# Designing a nanobody against a Geomicrobium thioredoxin-like protein

The target is a thioredoxin-like fold domain-containing protein from Geomicrobium: MIAELSEQQFNEYERGYVLVVSPFCYTCQIAERFVYEASKVCGIEGSVYKINLQLTKHVAEKEQIMSVPTLLYKDGEHRERLVTMKSVLNVVHWMSAREEEH

The starting binder is a nanobody, numbered sequentially along its chain: QVQLVESGGGLVQAGGSLRLSCAASGRTRSIKFIGWFRQAPGKEREIVGAINYLVSTTYYADSVRGRVTISRDYAQNTVYLQMNSLKPEDTAVYYCAASLGRRLRLVFLAGYYQYWGQGTQVTVSS

Predicted complex (target, then binder):
């Protein structure tokens, strides 16, 4: 499934996706499946990660995470987020827009 | 830009062990995967295994599975290839390579890697 990052690994992760989850969160389990399947469609399944909000509180504060699940896209200091993950296709479209390059 | 330097090659008897090092420098935060490849005389370069640089998840070719271990020393930006139960057919020049790509399905392909070390010779005597 999706590998979990420590705070140090999150800080080192320069570009890509991080799903923010919390323990005992049913909708987070559903979101994780959507994100994993979407990453396979987009061909980046080995480069999508998650963080546990309870274990990464400084990250949650700094990144101003207001809810879980939240799918965060990082690119250096740039941030975008998707807080409503209704389907695999919904996440695929969101990821594809960020993977676009020439 | 990323620079890679291999070390630790040499002569070893069959059944022995050897650890190779791949020291990374430059823009190492851009590295997504480090791959270890080998090339015996007259043969194509082939994958030994790869490591996700951030989280250290490893992937191995079937031909070496169970005999090699790839690991990362986070503090030194160094990736290791530990080889055990060495056989004469393991004789080759071993290369480490870095890819900035995020496509896991391509990590076994030499063309996926943009940065390469100079190689280190491993010779396994019978």
């Amino acid at each position: 499934m999706i590998a979990e990052l420590s705070e140090q690994q999150f800080n080192e992760y320069e570009r890509g996706y991080v799903l923010v989850v919390s323990p005992f969160c049913y909708t987070c389990q559903i979101a994780e499946r959507f994100v994993y399947e979407a990453s396979k469609v987009c061909g980046i399944e080995g480069s999508v990660y998650k963080i546990n909000l309870q274990l990464t509180k400084h990250v949650a504060e700094k990144e101003q995470i207001m809810s879980v699940p939240t799918l965060l896209y990082k690119d250096g200091e740039h941030r975008e987020r998707l807080v409503t993950m209704k389907s695999v296709l919904n996440v695929v479209h969101w990821m594809s827009a960020r993977e676009e390059e020439h | 830009q990323v620079q890679l330097v291999e070390s630790g090659g040499g002569l070893v008897q069959a059944g022995g062990s050897l650890r190779l090092s791949c020291a990374a420098s430059g823009r190492t935060r851009s590295i997504k995967f480090i791959g270890w490849f080998r090339q015996a005389p007259g043969k194509e370069r082939e994958i030994v295994g790869a490591i996700n640089y951030l989280v250290s998840t490893t992937y191995y070719a079937d031909s070496v599975r169970g005999r090699v271990t790839i690991s990362r020393d986070y503090a030194q930006n160094t990736v290791y290839l530990q080889m055990n139960s060495l056989k004469p057919e393991d004789t080759a020049v071993y290369y480490c390579a870095a890819s900035l790509g995020r496509r896991l399905r391509l990590v076994f392909l030499a063309g996926y890697y943009q940065y390469w070390g100079q190689g280190t010779q491993v010779t396994v005597s019978s």

All structures and binding outcomes here are computed predictions, and none is a laboratory measurement.

## CDR2 and CDR3 side chains

The first variant puts phenylalanine in place of the binder's Leu54, and it is predicted to diminish binding sharply. In the starting design, this CDR2 leucine rests against the target's Leu5, Gln9, Glu12, Tyr13 and Tyr49, and its backbone hydrogen-bonds to Gln9. With phenylalanine, the complex cannot be modelled with confidence. A rigid ring may be too bulky for such an enclosed spot.

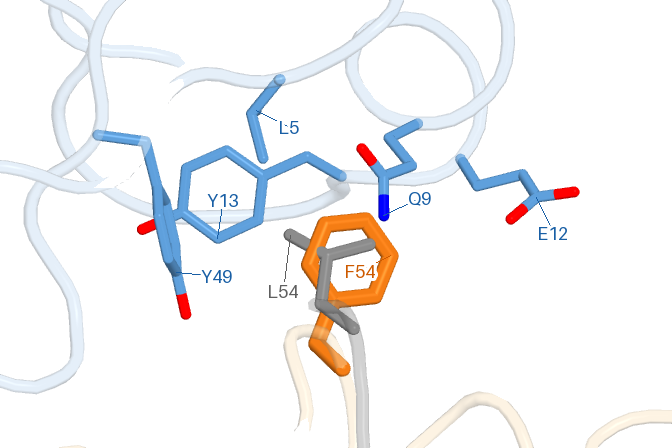
Phenylalanine in place of Leu54 near the target's Leu5, Gln9, Glu12, Tyr13 and Tyr49, with the old side chain gray, the new one orange and target residues blue. Only one of the repeated predictions is pictured each time, with dashes for its possible hydrogen bonds; only those that persist from model to model count as bonds in the text.

Alanine in place of Leu104, in CDR3, underperforms the starting design in silico. The leucine lies against the target's Gly46, and the alanine variant has no reliable pose. Glycine leaves its backbone exposed for a neighbor to cover, and alanine may be too short to do so.

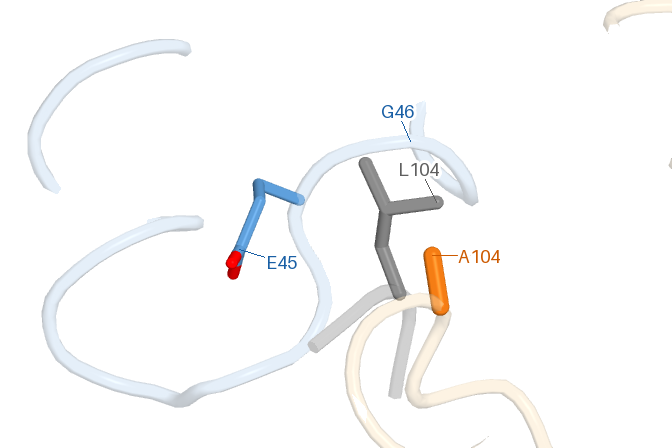
Alanine in place of Leu104, with the target's Glu45 and Gly46.

Valine in place of Leu54, together with aspartate in place of Val55, is expected to hurt badly. Both original residues touch the target's Tyr49, and no dependable pose emerges without them. The pair shortens one nonpolar side chain and makes the other charged, and this variant alone cannot say which matters.

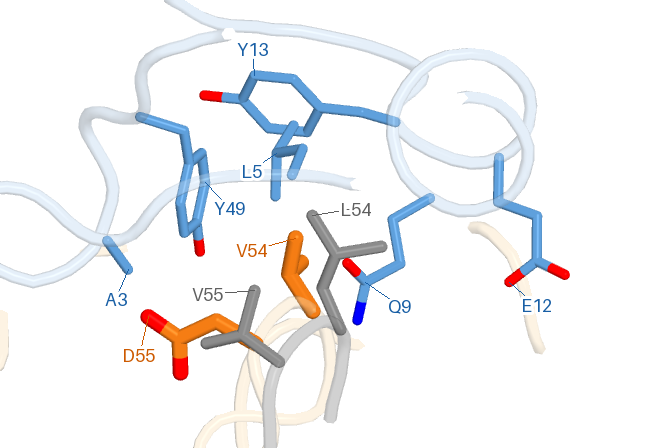
Valine in place of Leu54 and aspartate in place of Val55, laid onto the earlier design's pose near the target's Ala3, Leu5, Tyr13 and Tyr49.

Valine in place of Leu54, by itself, leaves predicted binding about the same. Valine gives up the target's Leu5 and Glu12 and no longer packs against Gln9, but keeps both tyrosines and the backbone hydrogen bond. The binder's Val55 now reaches the target's Ala3, and its Arg102 reaches Ile44. This points to aspartate as the likely trouble in the previous pair, perhaps because a charge is costly to bury against Tyr49. The starting design remains the best design so far.

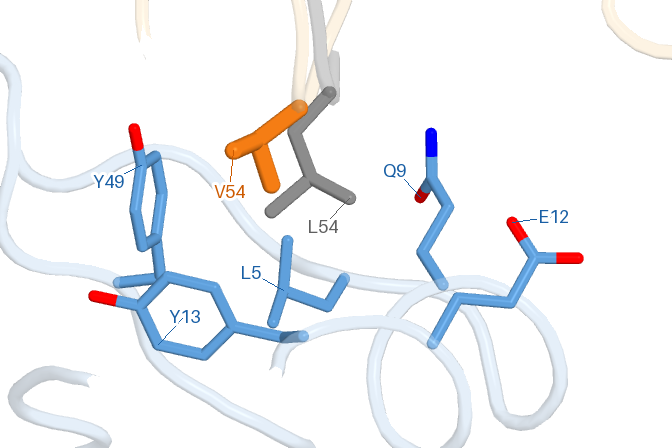
Valine in place of Leu54, with the target's Leu5, Gln9, Glu12, Tyr13 and Tyr49.

Combining methionine in place of Leu54 with glutamine in place of Leu104 is predicted to diminish binding greatly. One leucine sat by the target's tyrosines and the other on its Gly46, and the new arrangement is too uncertain to read. Both replacements are more flexible, and glutamine is polar, but their effects cannot be separated here.

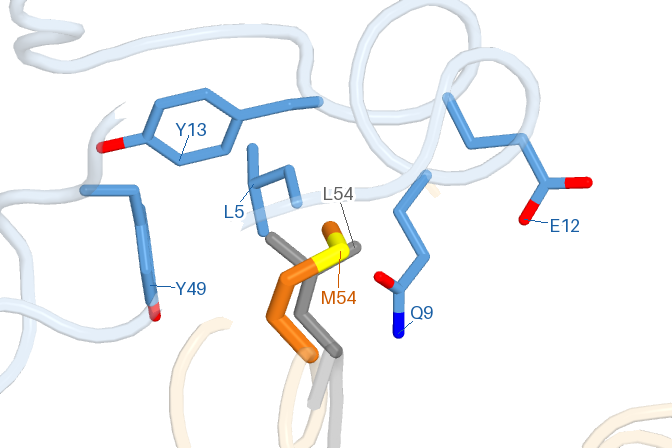
Methionine in place of Leu54, with the target's Leu5, Gln9, Glu12, Tyr13 and Tyr49.

## In and around the target's Gly46 loop

With methionine in place of Phe33, in CDR1, the binder underperforms in silico. The phenylalanine only grazes the target's Gly46 and Ser47, yet the variant lacks a trustworthy pose. Such faint contacts don't explain the result, though the ring might help support the binder's own loops.

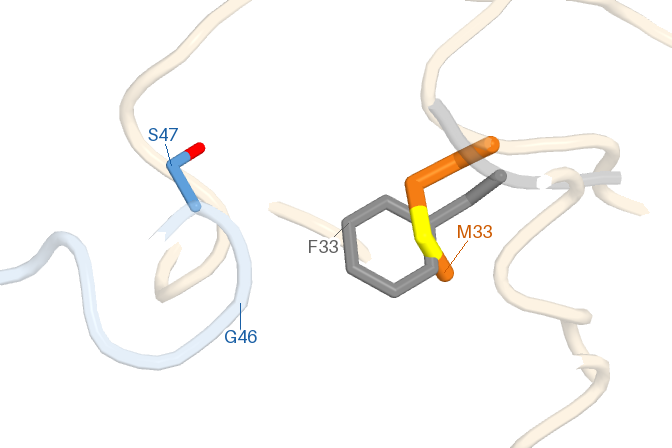
Methionine in place of Phe33, with the target's Gly46 and Ser47.

Phenylalanine in place of Leu104 is expected to hurt. The new residue still covers the target's Gly46, adds packing against Glu45 and forms a backbone-to-backbone hydrogen bond with Gly43, so the contacts give no reason for the loss. Since both a smaller and a larger side chain fall short, leucine's size or shape may be what suits this position.

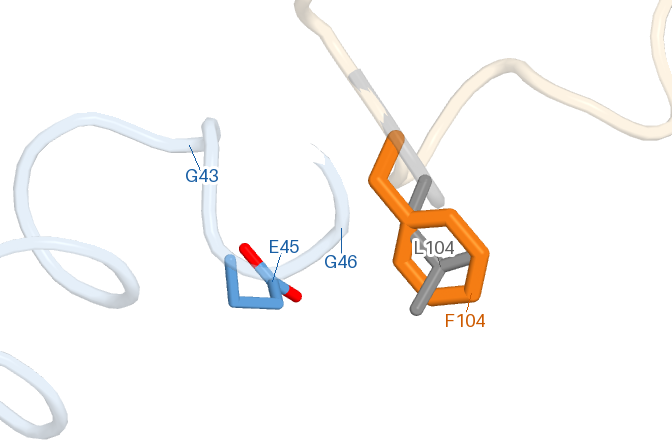
Phenylalanine in place of Leu104, with the target's Gly43, Glu45 and Gly46.

Tyrosine in place of Asn52, in CDR2, is predicted to diminish binding severely. Asparagine hydrogen-bonds to the target's Tyr49 and to the backbone of Gly46, while the tyrosine variant cannot be placed with any certainty. A compact amide can donate and accept hydrogen bonds at close range, and tyrosine's hydroxyl probably sits too far out to do the same job.

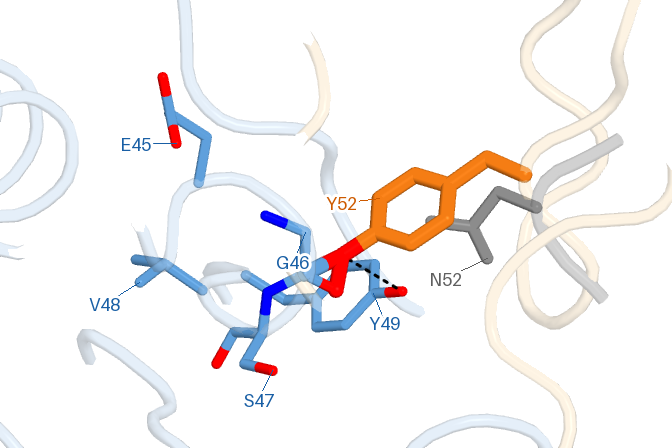
Tyrosine in place of Asn52, with the target's Glu45, Gly46, Ser47, Val48 and Tyr49.

A variant with histidine in place of Leu54 and lysine in place of Arg105 underperforms by a wide margin in silico. Leu54 was well surrounded, whereas Arg105 only brushed the target's Lys40, Gly43 and Glu45. No convincing pose results. A polar ring at position 54 is a plausible cause, but neither mutation is tested alone.

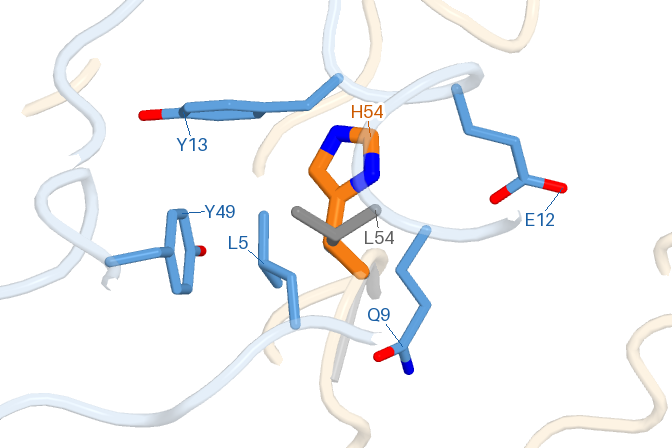
Histidine in place of Leu54, with the target's Leu5, Gln9, Glu12, Tyr13 and Tyr49.

## The target's Glu12 to Arg15 stretch

Leucine in place of Ser30, in CDR1, is predicted to boost binding. Serine hardly reaches the target's Glu14, but leucine packs against it, and the binder's Arg102 also settles against the target's Ile44. Glutamate has a nonpolar stem beneath its charged tip, which a longer hydrophobic side chain can probably exploit. Leu30 is carried forward, making this the best design so far.

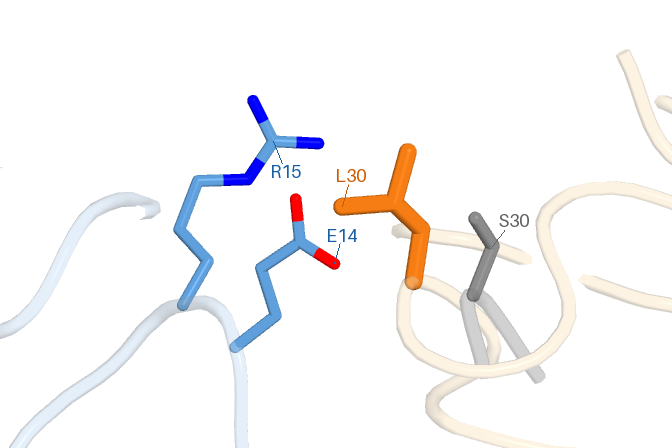
Leucine in place of Ser30, with the target's Glu14 and Arg15.

On that background, methionine in place of Leu54 is expected to hurt. It keeps the backbone hydrogen bond to the target's Gln9 and packs against Leu5, Gln9, Tyr13 and Tyr49. Meanwhile, the binder's Arg29 shifts from the target's Glu14 to Glu12, and its framework residue Arg72 loses a salt bridge to Glu12. That loss may contribute, as may the cost of holding a flexible, unbranched side chain still.

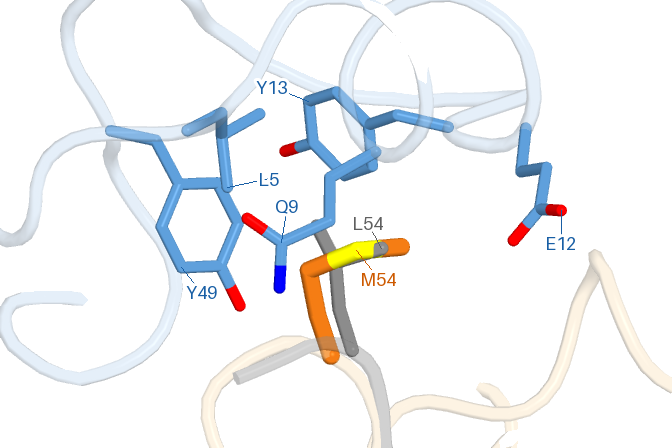
Methionine in place of Leu54, with the target's Leu5, Gln9, Glu12, Tyr13 and Tyr49.

Placing leucine in place of Tyr53 is predicted to diminish binding steeply. This CDR2 tyrosine makes only glancing contact with the target's Glu12, but the leucine variant has no well-defined pose. The contact is too slight to account for that. Tyr53 may instead shape the loop that presents Asn52 and Leu54.

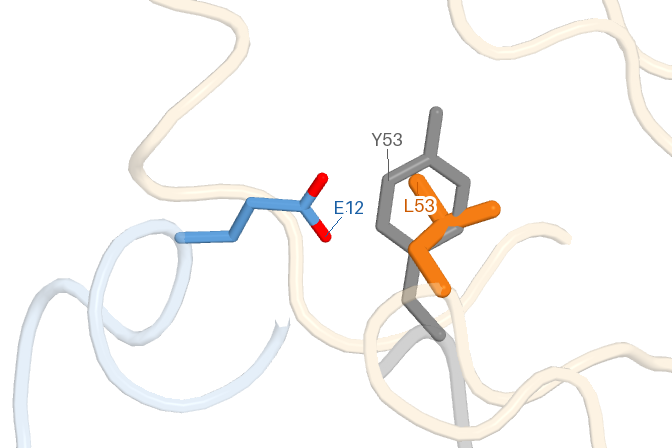
Leucine in place of Tyr53, with the target's Glu12.

Isoleucine in place of Lys32 outperforms the best design so far in silico. Lysine hydrogen-bonds to the backbone of the target's Arg15, whereas isoleucine just skims Tyr13, Arg15 and Ser47. The new contacts arise nearby in CDR1, where Arg29 packs against the target's Glu12 and Leu30 against its Arg15. Removing a positive charge beside that arginine may be worth more than the lost hydrogen bond. Ile32 joins Leu30 in the best design so far.

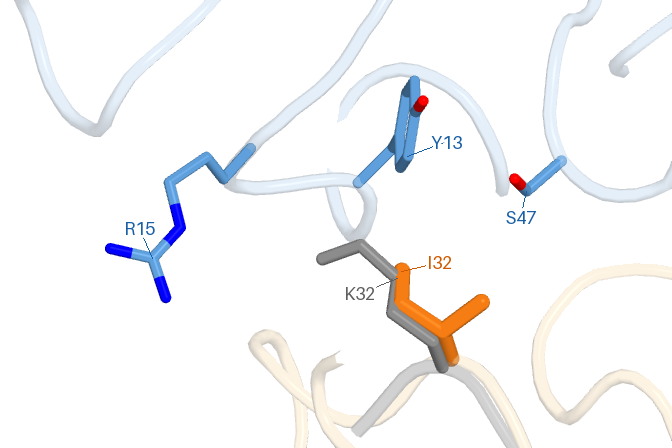
Isoleucine in place of Lys32, with the target's Tyr13, Arg15 and Ser47.

Histidine in place of Arg29 is expected to hurt. Arginine lies against the target's Glu12, while histidine turns to Glu14, packing and hydrogen-bonding there, and the binder's Leu30 loses the target's Arg15. A long, positively charged side chain may suit this acidic stretch better than a short, mostly neutral ring, even one that makes a hydrogen bond.

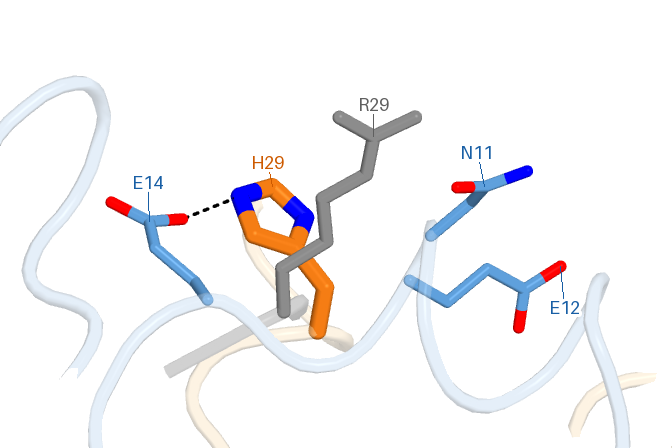
Histidine in place of Arg29, with the target's Asn11, Glu12 and Glu14.

## Across the three binding loops

Serine in place of Asn52, paired with serine in place of Leu104, underperforms heavily in silico. Ser52 loses both of asparagine's hydrogen bonds and only just reaches the target's Gly46. Leu104, which by now packs against the target's Glu45 and shares a backbone hydrogen bond with Gly43, gives way to a serine that keeps the bond but trades the packing for a hydrogen bond to Gly46's backbone. The binder's Tyr74 gains a hydrogen bond to the target's Gln9, and its Leu30 slips off Arg15. The new bonds apparently fail to offset the losses, though neither serine can be blamed individually.

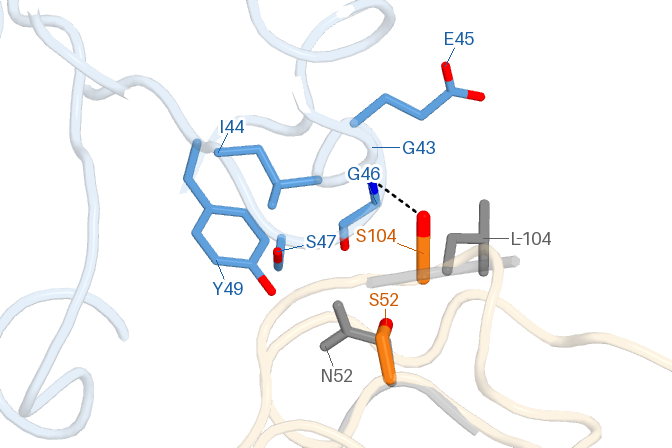
Serine in place of both Asn52 and Leu104, with the target's Gly43 to Ser47 and Tyr49.

Methionine in place of Leu30 makes little difference to predicted binding. It keeps the packing against the target's Glu14 and lets go of Arg15. This suggests that covering Glu14 is the main job at position 30, and that either nonpolar side chain can do it. Leucine stays.

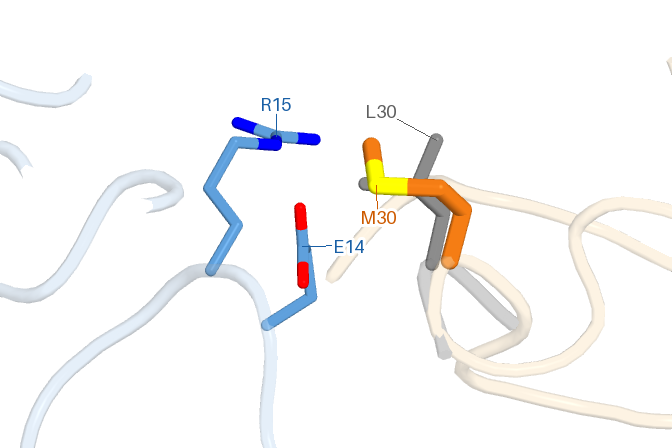
Methionine in place of Leu30, with the target's Glu14 and Arg15.

Leucine in place of Phe33, along with proline in place of Asn52, is expected to hurt a great deal. Phe33 has no persistent target contact in the best design so far, while Asn52 still bonds to the target's Gly46 and Tyr49. The variant's pose is unresolved. Proline cannot make those side-chain hydrogen bonds and restricts the backbone, but losing the ring at position 33 could also contribute.

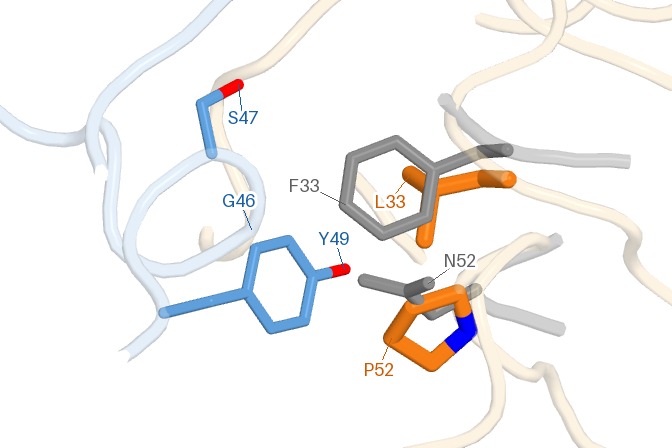
Leucine in place of Phe33 and proline in place of Asn52, with the target's Gly46, Ser47 and Tyr49.

Tyrosine in place of Arg102, in CDR3, is predicted to diminish binding drastically. The arginine forms a salt bridge with the target's Glu99, packs against Tyr17, Ile44 and Ser47, and hydrogen-bonds to Ser47 through its backbone. Tyrosine yields no credible pose. It would remove a like-charge approach to the target's Arg15, but the salt bridge and arginine's flexible reach seem to matter more.

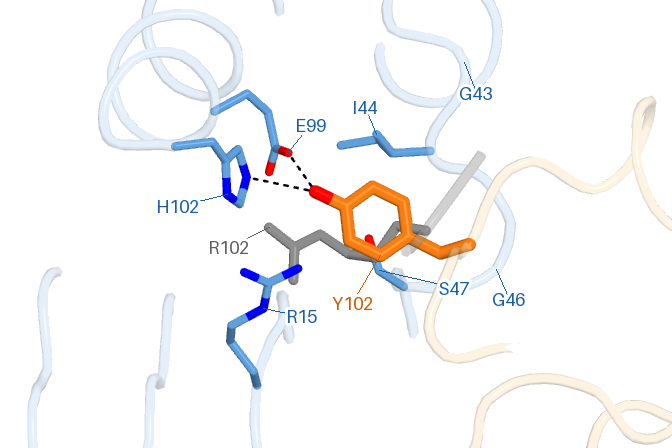
Tyrosine in place of Arg102, with the target's Arg15, Ile44, Gly46, Ser47 and Glu99.

Asparagine in place of Ile32, together with valine in place of Leu54, is predicted to boost binding. Asn32 only lightly touches the target's Tyr13. Val54 gives up packing against the target's Leu5 and Gln9 but retains Tyr13, Tyr49 and the backbone hydrogen bond to Gln9. Elsewhere, the binder's Arg102 loses the target's Tyr17, Leu104 loses Gly43 and Glu45, and Arg27 comes near the like-charged Arg15.

These contacts don't explain the gain. Valine alone made little difference on the starting design, and asparagine is never tried alone, so the credit belongs to the pair. Both mutations are kept.

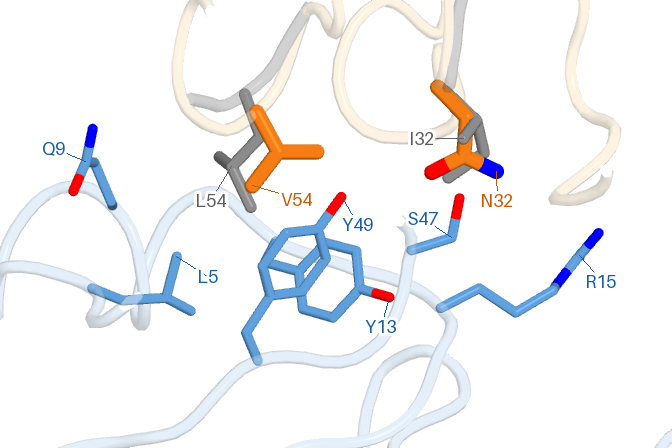
Asparagine in place of Ile32 and valine in place of Leu54, with the target's Gln9, Tyr13, Arg15, Ser47 and Tyr49.

## The whole interface

That variant is the best overall. It differs from the start by Leu30, Asn32 and Val54, far outperforms it in silico and has a confidently modelled interface.

Its sequence is: QVQLVESGGGLVQAGGSLRLSCAASGRTRLINFIGWFRQAPGKEREIVGAINYVVSTTYYADSVRGRVTISRDYAQNTVYLQMNSLKPEDTAVYYCAASLGRRLRLVFLAGYYQYWGQGTQVTVSS

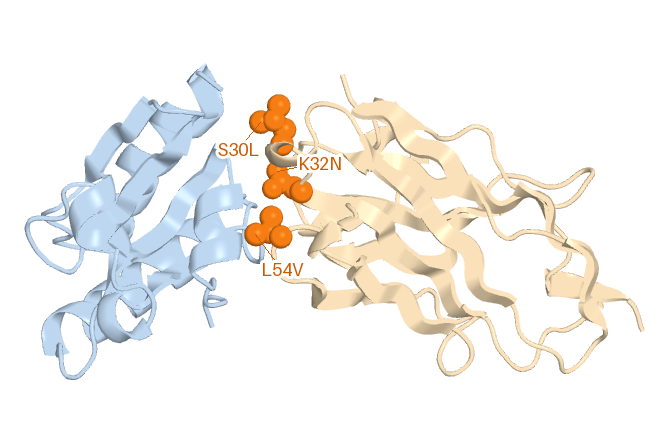
The whole final complex, with the target pale blue, the binder pale orange and the side chains that differ from the start as orange spheres.

## What this target wants from a binder

Around the target's Tyr13 and Tyr49, the predictions favor a compact, branched, nonpolar residue at binder position 54, either valine or leucine, with its backbone bonded to the target's Gln9. Next to it, they favor valine at 55 and asparagine at 52, which links the target's Tyr49 and Gly46. In CDR3, they favor Arg102 lying along the target's Ile44 and Ser47 and pairing with Glu99.

Along the target's Glu12 to Arg15 stretch, the predictions favor arginine at binder position 29, leucine or methionine at 30, and an uncharged residue at 32. The final model also has salt bridges from the binder's Arg27 to the target's Glu14 and from Arg72 to Glu12, plus a hydrogen bond from Tyr74 to Gln9, though no variant tests those binder positions.

The predictions argue against phenylalanine or methionine at 54, tyrosine at 52 or 102, and probably a negative charge at 55. They also favor keeping the binder's Phe33, Tyr53 and Leu104: these make little direct contact in the models, yet every variant that replaces one is predicted to bind less well.